The binder covered a stretch of strands and loops, plus one helix position, on the sulfur carrier subunit of molybdopterin synthase from Candidatus Bipolaricaulota. This surface was charged on one side and rich in aromatic rings and prolines on the other, near the target's tail. Every structure and outcome described here came from a model's predictions, not from experiments.

Target sequence: MKISVKLFGEFRAVVGADRLDLDLPEGTTCGEALRILAEREPVLGPLLFKEGRLREHLHVFVNGRNVAHLRGEATRLASGDAMTFFPPISGG

Starting antibody Fv: VH: QVQLQQSGTELKKPGASVKISCKATGYTFTGYSIEWIKQRPGHGLEWIGEILPKYGNTNYNENFKGKATFTANTSSNTVYMQLSSLTSEDSAVYYCARSVGDIGLDYWGQGTLVTVSA VL: DIVMTQSQKFMSTSVGDRVSVTCKASQNIYYLLAWYQEKPGQSPKTLIYSGSNRASGVPDRFTGSASGTDFTLTITNVQSEDLAEYFCQQILFPPYTFGGGTKLEIK

Predicted structure:
């Protein structure tokens, strides 16, 4: 299945693109997708994770819905889903 | 110097289609989404949708699904928007613009006037 | 869809004055808002991104601020070249909707 990822701020800057597509196994969760994304774009790893855990300050959205109001990192993705993530306050 | 050069004014009859081009220069074309914006007097700005040339993936405003179709030609650094089954409601200025994540739309084309009249 | 509301459709001011253009989002969009300026006969250009950051080449008399879902573009020491229509846009989720616009007239 294919999903799109929109990149903001320093995430966009370090990758050099504002959007990426990921080809994912069926049934992949948003937490698993973030780890696959970090494998594909290693420069994102330190920005997304600390000590193997997703950084607590990040908001993660799937199709306009904050996953904190869904199943968190266990939120399942479907083909055509749009995912994004950003800190709650601009780093600027 | 980033530039988005759009094709010229179009005069069309109801039921026809039109294809507007947007040629990008001065940056790495494939790395940025191009978004399309409709402007009618009294209606402000409407987001039509976006295309990322690197993968050819598109995202359309639901109000424009079936109306607008985006394509990209990476060898000519050009994106296209086709509008089908034109009506008078499609008479507008159409902009292409480069999307840069949290900056939004940093460079805009000059606009393409489309006039639909019987 | 996220609705962006610019309640003032037009405003009138004088050179040297201070004016504020407002924009309200129908839900939390965090800092993901841009302001655009469209001068007569010209394409829109970006003034403010991420709620408060000035785009390159934009004078420091333009400032963006936010309180919850209420966003404000403030222009101090208004100049005659500030005659334009001003639009906000949310960039959190598609469709990336615009406010209805605020036309600024300079007397």
């Amino acid at each position: 299945m294919k999903i799109s990822v929109k990149l903001f701020g320093e995430f966009r800057a370090v990758v050099g693109a504002d959007r990426l597509d990921l080809d994912l196994p069926e049934g992949t969760t948003c937490g698993e997708a973030l780890r696959i994304l970090a494998e594909r774009e290693p420069v994102l790893g330190p920005l997304l994770f600390k000590e193997g855990r997703l950084r607590e300050h990040l908001h993660v959205f799937v199709n306009g819905r904050n996953v904190a109001h869904l199943r968190g990192e266990a939120t399942r993705l479907a083909s055509g889903d749009a995912m994004t993530f950003f800190p709650p306050i601009s780093g600027g | 110097q980033v530039q988005l050069q759009q094709s010229g004014t179009e005069l069309k009859k109801p039921g026809a289609s039109v294809k507007i081009s947007c040629k990008a220069t001065g940056y790495t074309f494939t790395g940025y989404s191009i978004e399309w914006i409709k402007q009618r007097p009294g209606h402000g700005l409407e987001w039509i949708g976006e295309i990322l040339p690197k993968y050819g993936n598109t995202n359309y405003n639901e109000n424009f699904k079936g109306k607008a179709t985006f394509t990209a030609n990476t060898s000519s650094n050009t994106v296209y928007m086709q509008l089908s089954s034109l009506t008078s409601e499609d008479s507008a200025v159409y902009y292409c613009a480069r999307s840069v994540g949290d900056i939004g739309l940093d460079y805009w084309g000059q606009g393409t006037l489309v006039t639909v009249s019987a | 869809d996220i609705v962006m509301t610019q309640s003032q459709k037009f405003m009138s001011t004088s050179v040297g004055d201070r004016v504020s253009v407002t924009c309200k989002a129908s839900q939390n969009i965090y800092y993901l808002l841009a302001w655009y300026q469209e001068k007569p006969g010209q394409s829109p250009k970006t003034l403010i991104y991420s709620g408060s950051n000035r785009a390159s080449g934009v004078p420091d008399r333009f400032t963006g601020s936010a309180s919850g879902t209420d966003f404000t573009l403030t222009i101090t020491n208004v100049q005659s070249e500030d005659l334009a229509e001003y639009f906000c846009q949310q960039i959190l989720f598609p469709p990336y909707t615009f406010g209805g616009g605020t036309k600024l007239e300079i007397k």

Numbering runs sequentially along each chain. Binder residues are marked heavy or light, and unmarked residues belong to the target. At the start, the heavy chain faced R12, R19 and L20, the light chain faced K6, H59, F61 and F86, and both touched F8. Each trial modified the incumbent, the best design so far.

Trial 1 combined heavy G31→K in CDR-H1 with heavy N57→R in CDR-H2. The glycine had grazed G16, A17 and D18, and the asparagine R19 and D21. The sequence containing both swaps was predicted to bind more tightly and became the incumbent. Heavy K31 remained peripheral, but heavy R57 formed a salt bridge with D21, the likeliest source of the gain. Nearby, heavy E35 paired with R19, and heavy Y32 and heavy G101 reached D18.

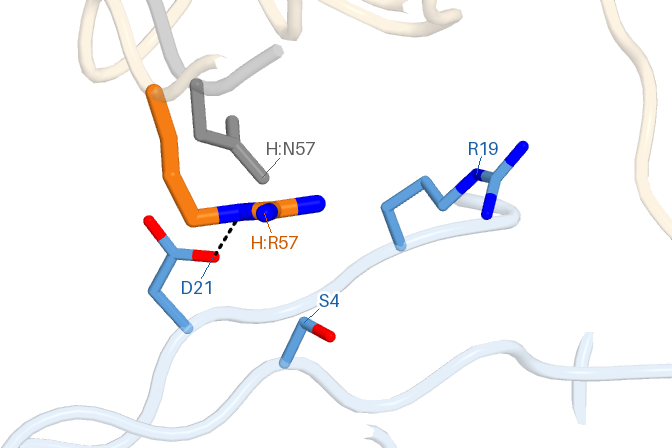
Heavy N57→R is shown with target S4, R19 and D21, with the old side chain gray, the new one orange and target residues blue. Only one of the repeated predictions is pictured each time, with dashes for its possible hydrogen bonds; some don't hold up in repeat predictions, and the text doesn't count them.

Trial 2 made heavy L52→G, whose leucine lay against R19, and heavy V100→T, whose CDR-H3 valine lay against R12. With these introduced, the prediction was looser binding. The glycine lost R19, while the threonine traded side-chain packing for a backbone hydrogen bond to R12. Arginine has a hydrocarbon stem, and both swaps may have removed useful nonpolar cover from one.

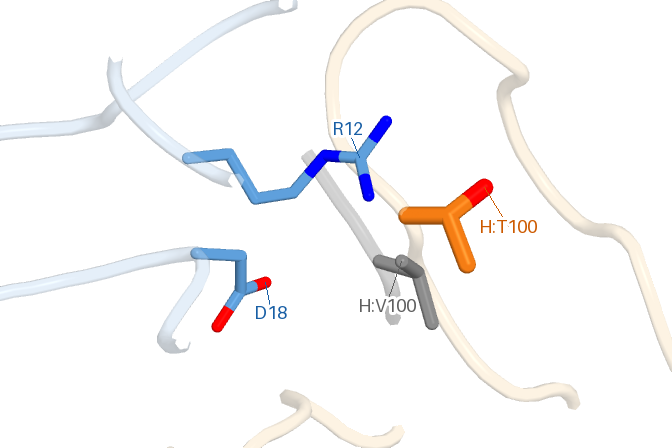
Heavy V100→T is shown with target R12 and D18.

Trial 3 tested heavy G101→S and heavy D106→P in CDR-H3. The glycine's backbone had hydrogen-bonded to D18, and the aspartate had no stable contact. In predicted binding, the pair was an improvement over the incumbent and replaced it. The serine kept that bond, nestled against K6, F8 and D18, and added hydrogen bonds to D18, R19 and the backbones of L7 and D18. A small hydroxyl seemed to suit this polar niche, although the proline, still out of contact, may have helped shape the loop.

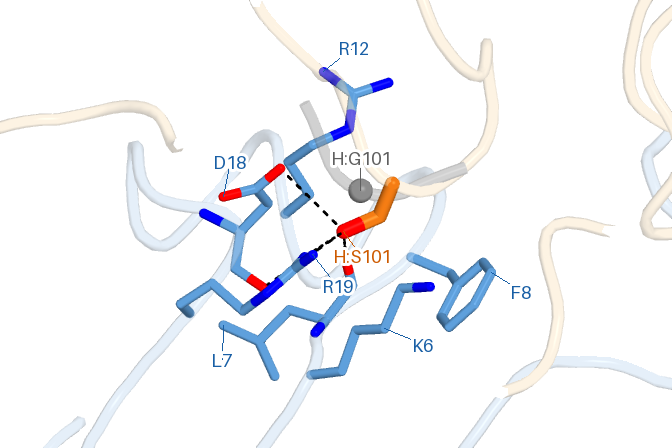
Heavy G101→S is shown with target K6, L7, F8, R12, D18 and R19.

Trial 4 paired heavy Y32→R with light Y30→T. The heavy tyrosine had rested on D18, while the light one, in CDR-L1, covered H59, F61 and F86 and hydrogen-bonded to N66. This variant was expected to bind less tightly than the incumbent. The arginine made a salt bridge with D18, but the threonine reached only F61 and F86, and neighboring light Y31 lost F86, P87 and P88. The new charge pair apparently could not repay the lost aromatic coverage.

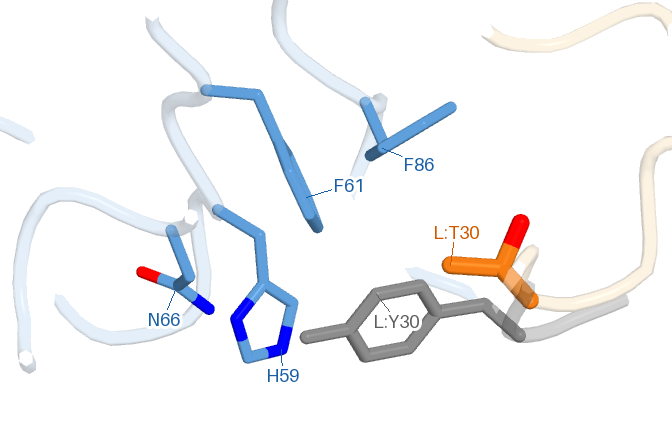
Light Y30→T is shown with target H59, F61, N66 and F86.

Trial 5 introduced light Y31→L and light L92→Q. The tyrosine had spanned F86, P88, I89 and S90 and hydrogen-bonded to the P87 backbone, and the CDR-L3 leucine had touched F86. The model rated the pair as likely detrimental to binding. Light L31 retained only I89 and S90, and light Q92 exchanged F86 for a hydrogen bond to the G64 backbone. Uncovering the F86 ring was a plausible cost.

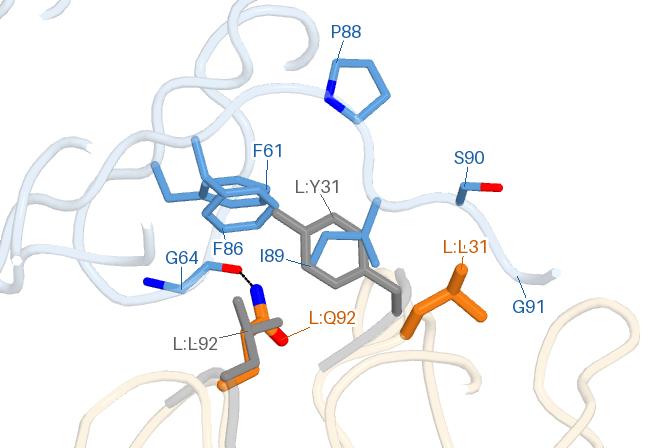
Light Y31→L and light L92→Q are shown with target F61, G64, F86, P88, I89 and S90.

Trial 6 made heavy Y32→F beside D18, light Y31→W along the stretch from F86 to S90, and light F93→V, whose ring had met N63, G64 and A82. The resulting sequence was predicted to bind more loosely. Heavy F32 still touched D18, but the tryptophan held only F86 and I89, losing the bond to P87, and the valine held only G64. Either light-chain swap could have mattered, since even the larger ring failed to reproduce tyrosine's fit.

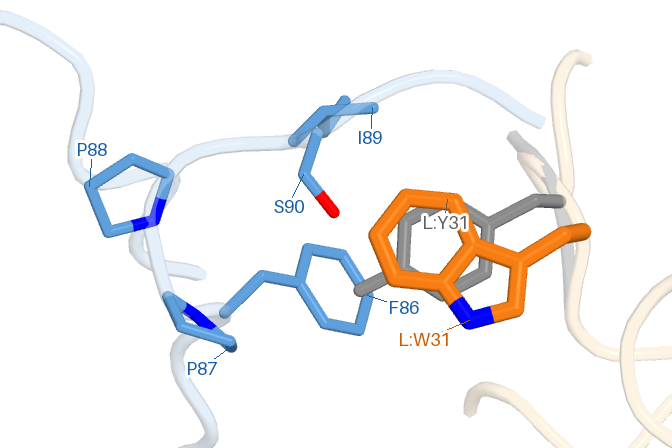
Light Y31→W is shown with target F86, P87, P88, I89 and S90.

Trial 7 tried light L32→M, whose leucine touched F8 and F86, and light I91→V, whose backbone hydrogen-bonded to K6. Introducing them gave tighter predicted binding, and both were carried forward. Each position kept its partners. Light F93 gained F61 and heavy R57 gained S4, while heavy S101 lost some hydrogen bonds to D18 and R19. Flexible methionine may have fitted better between the rings, but the contacts did not clearly explain the gain.

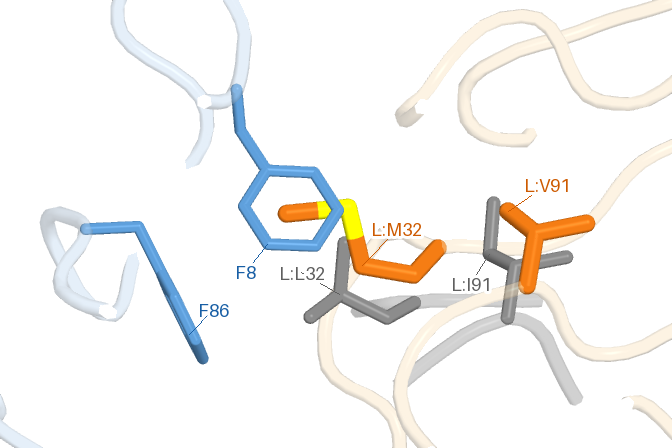
Light L32→M and light I91→V are shown with target F8 and F86.

Trial 8 combined light Y30→G with light F93→L. The tyrosine had covered H59, F61 and F86, and the phenylalanine F61 and G64. In predicted binding, this was a large step backward from the incumbent. The glycine made no lasting contact, and the leucine touched N63 and G64 but missed F61. Both rings over F61 were gone, probably stripping much of the interface's nonpolar contact.

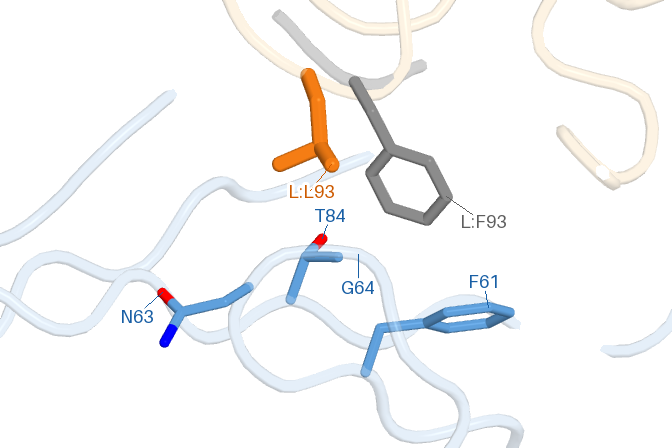
Light F93→L is shown with target F61, N63, G64 and T84.

Trial 9 made heavy S99→Y, heavy D102→Y and light F93→W. The serine had brushed D18 and R19, and the phenylalanine lay on F61 and G64. The aspartate had touched F8, hydrogen-bonded to the G9 backbone and formed a salt bridge with R12. The variant was expected to bind far less tightly than the incumbent. It could not be placed reliably on the target, so its contacts were unknown. Crowding and loss of the R12 charge partner were both possible causes.

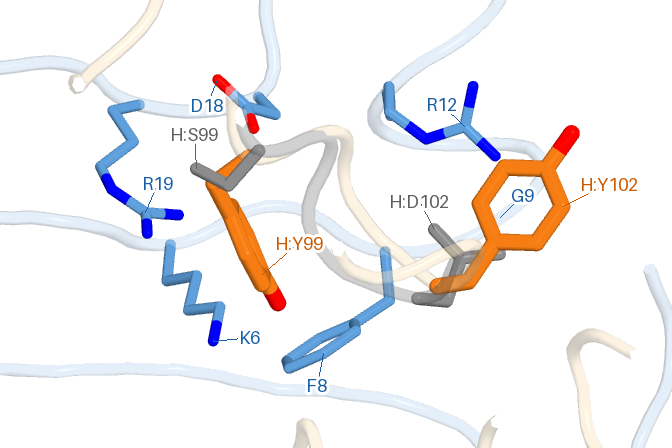
Heavy D102→Y and heavy S99→Y, laid onto the earlier design's pose, are shown with target K6, F8, G9, R12, D18 and R19.

Trial 10 tested heavy I103→W, whose isoleucine leaned on R12, and light L92→A, whose leucine now touched both F8 and F86. Relative to the incumbent, the pair was predicted to harm binding. The tryptophan only skimmed R12, and the alanine kept F86 but lost F8. One side chain may have been too bulky to settle in and the other too short.

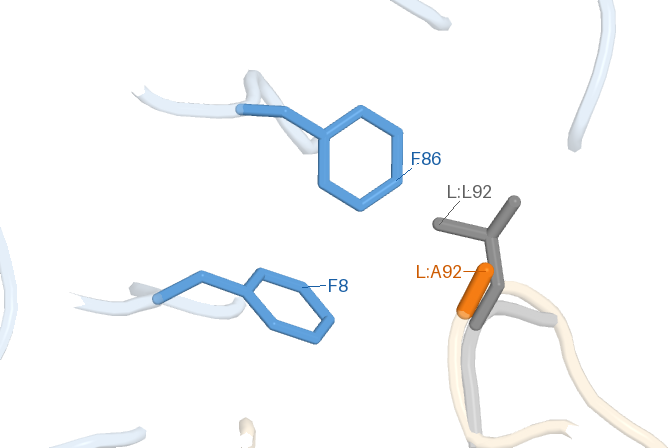
Light L92→A is shown with target F8 and F86.

Trial 11 introduced heavy S101→A and two reversions, heavy P106→D and light M32→L. The serine had sat among K6, F8 and D18, hydrogen-bonding to the L7 backbone. The proline had no regular partner, and the methionine touched F8 and F86. This sequence was modelled as binding more loosely. Both reverted positions showed unchanged contacts, while the alanine kept its packing and backbone bond to D18 but lost the bond to L7. That suggested a useful hydroxyl, without excluding a cost from the reversions.

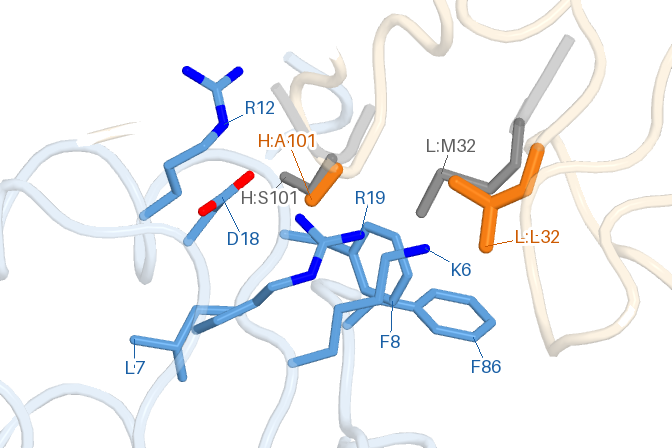
Heavy S101→A and light M32→L are shown with target K6, L7, F8, R12, D18, R19 and F86.

Trial 12 changed CDR-H2 with heavy L52→V, heavy P53→I and heavy G56→N. Only the leucine had a consistent contact, with R19. With these in place, the model predicted tighter binding, making this the new incumbent. The valine still met R19, and the other two stayed clear of the target. Heavy E35 lost its salt bridge to R19, and heavy R57 lost S4. The contacts did not explain the improvement, which may have come from loop shape.

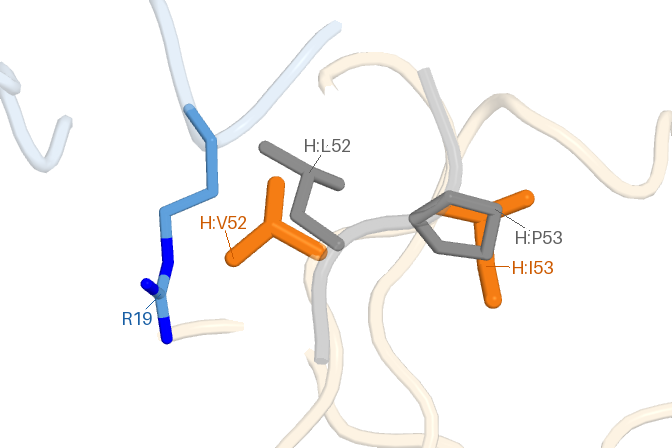
Heavy L52→V and heavy P53→I are shown with target R19.

Trial 13 paired heavy Y55→L with light F93→N. The tyrosine had rested on L20 and D21 and hydrogen-bonded to the D21 backbone, while the phenylalanine covered F61 and G64. In computed binding, the pair fell far behind the incumbent. The leucine touched R19, L20 and D21 but could offer no side-chain hydrogen bond, and the asparagine kept only G64. Losing both a polar anchor and a ring against F61 probably weakened the two sides of the site together.

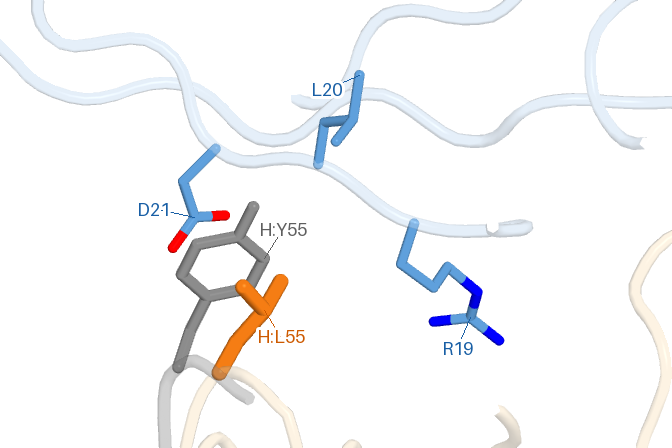
Heavy Y55→L is shown with target R19, L20 and D21.

Trial 14 made heavy Y32→A, at a tyrosine now barely reaching D18, and heavy D102→L, at the aspartate engaging F8, G9 and R12. The variant was expected to bind much less tightly than the incumbent. No dependable binding arrangement emerged. Since heavy Y32 made so little contact, the lost carboxylate was the stronger suspect, consistent with trial 9, although neither trial isolated it.

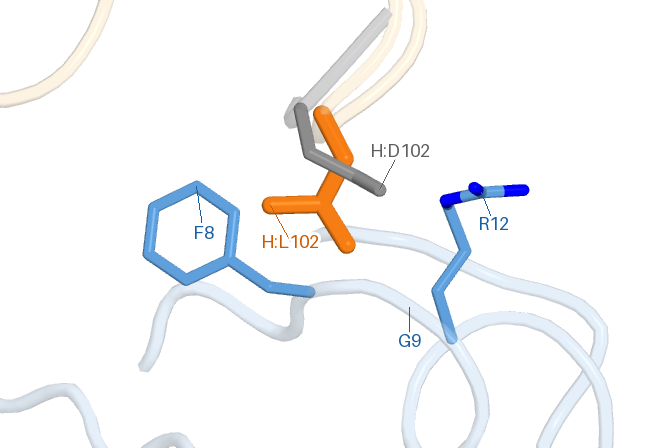
Heavy D102→L, laid onto the earlier design's pose, is shown with target F8, G9 and R12.

Trial 15 combined light Y30→R with light V91→Y. The tyrosine had covered H59, F61, F86 and P88 and hydrogen-bonded to H59, and the valine's backbone had bonded to K6. The prediction was that these swaps would impair binding. Light Y91 preserved the backbone bond, but the arginine touched only F86, and heavy V100, heavy S101 and heavy I103 all lost contact with R12. A charged chain seemed a poor substitute for the ring, and the added bulk at light 91 may have disturbed CDR-H3.

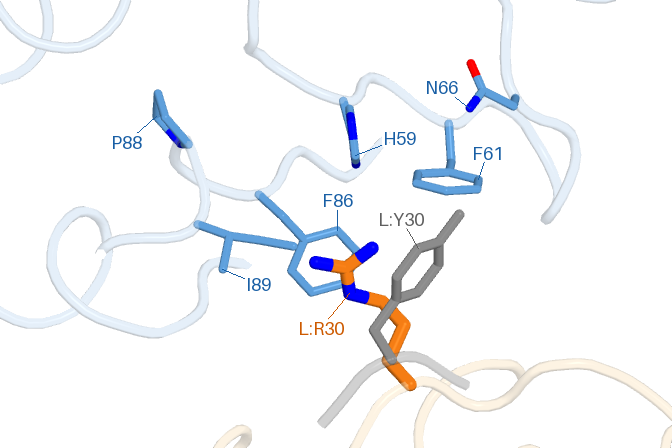
Light Y30→R is shown with target H59, F61, N66, F86, P88 and I89.

Trial 16 tried heavy V52→I beside R19 and heavy Y55→H at the tyrosine engaging L20 and D21. The sequence containing them was predicted to bind more loosely. The isoleucine kept R19. The histidine touched and hydrogen-bonded to D21 but lost L20 and the bond to the D21 backbone. Together with trial 13, this suggested that tyrosine supplied a combination of reach and hydrogen bonding that neither substitute matched.

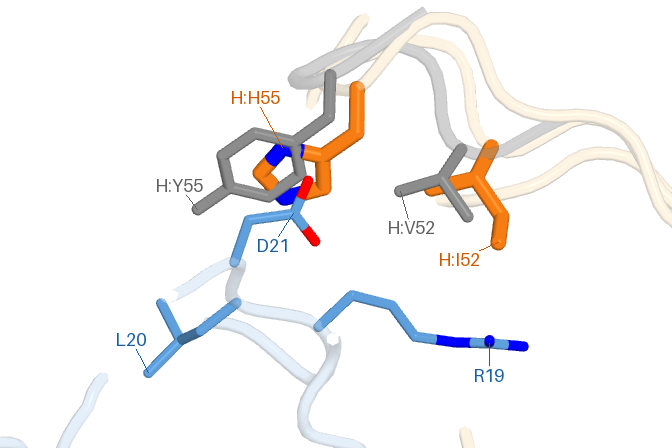
Heavy Y55→H and heavy V52→I are shown with target R19, L20 and D21.

Trial 17 made heavy E50→R and heavy R57→I. The glutamate had formed a salt bridge with R19, and the arginine one with D21, despite lying near the like-charged R19. Introducing both gave far looser predicted binding. The model found no trustworthy placement for this variant. The swaps removed the charge partners of R19 and D21 and put a positive charge where R19 had been held, which probably explained the result.

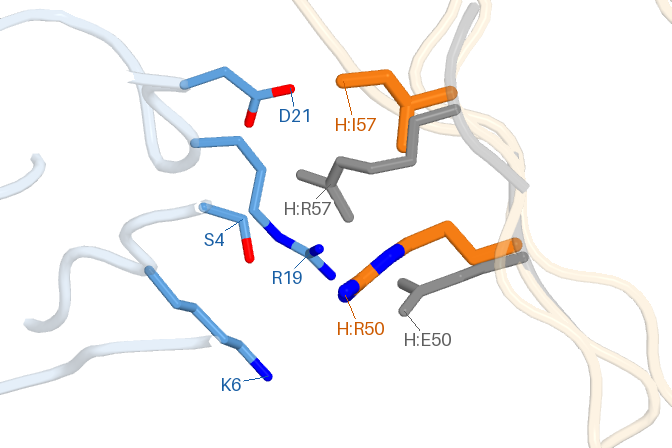
Heavy R57→I and heavy E50→R, laid onto the earlier design's pose, are shown with target S4, K6, R19 and D21.

The best design was the one from trial 12, with a confidently modelled interface and far better predicted binding than the start. It carried heavy G31→K, L52→V, P53→I, G56→N, N57→R, G101→S and D106→P, and light L32→M and I91→V.

Final antibody Fv: VH: QVQLQQSGTELKKPGASVKISCKATGYTFTKYSIEWIKQRPGHGLEWIGEIVIKYNRTNYNENFKGKATFTANTSSNTVYMQLSSLTSEDSAVYYCARSVSDIGLPYWGQGTLVTVSA VL: DIVMTQSQKFMSTSVGDRVSVTCKASQNIYYMLAWYQEKPGQSPKTLIYSGSNRASGVPDRFTGSASGTDFTLTITNVQSEDLAEYFCQQVLFPPYTFGGGTKLEIK

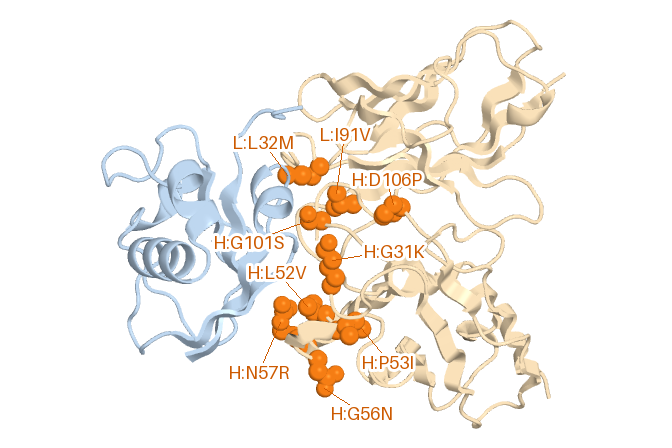
The whole final complex is shown with the target pale blue, the binder pale orange and the side chains that differ from the start as orange spheres.

Because swaps always came in groups, preferences at single positions remained inferences. On the target's charged side, the predictions favored complementary partners: acids at heavy 50 for R19 and heavy 102 for R12, and arginine at heavy 57 for D21. They also favored serine at heavy 101 near the L7 backbone, tyrosine at heavy 55 along L20 and D21, and modest nonpolar side chains at heavy 52, 100 and 103 against the target's arginines.

On the aromatic side, they favored tyrosines at light 30 and 31 across H59, F61, F86 and the tail, phenylalanine at light 93 over F61, and methionine and leucine at light 32 and 92 against F8 and F86. K6 was held throughout the incumbents' later changes by the backbone of light 91, and in the final design also by light Y96. The changes to avoid, according to the predictions, were removing or reversing the paired charges, replacing those rings with smaller or charged side chains, and adding bulk to the third loop of either chain.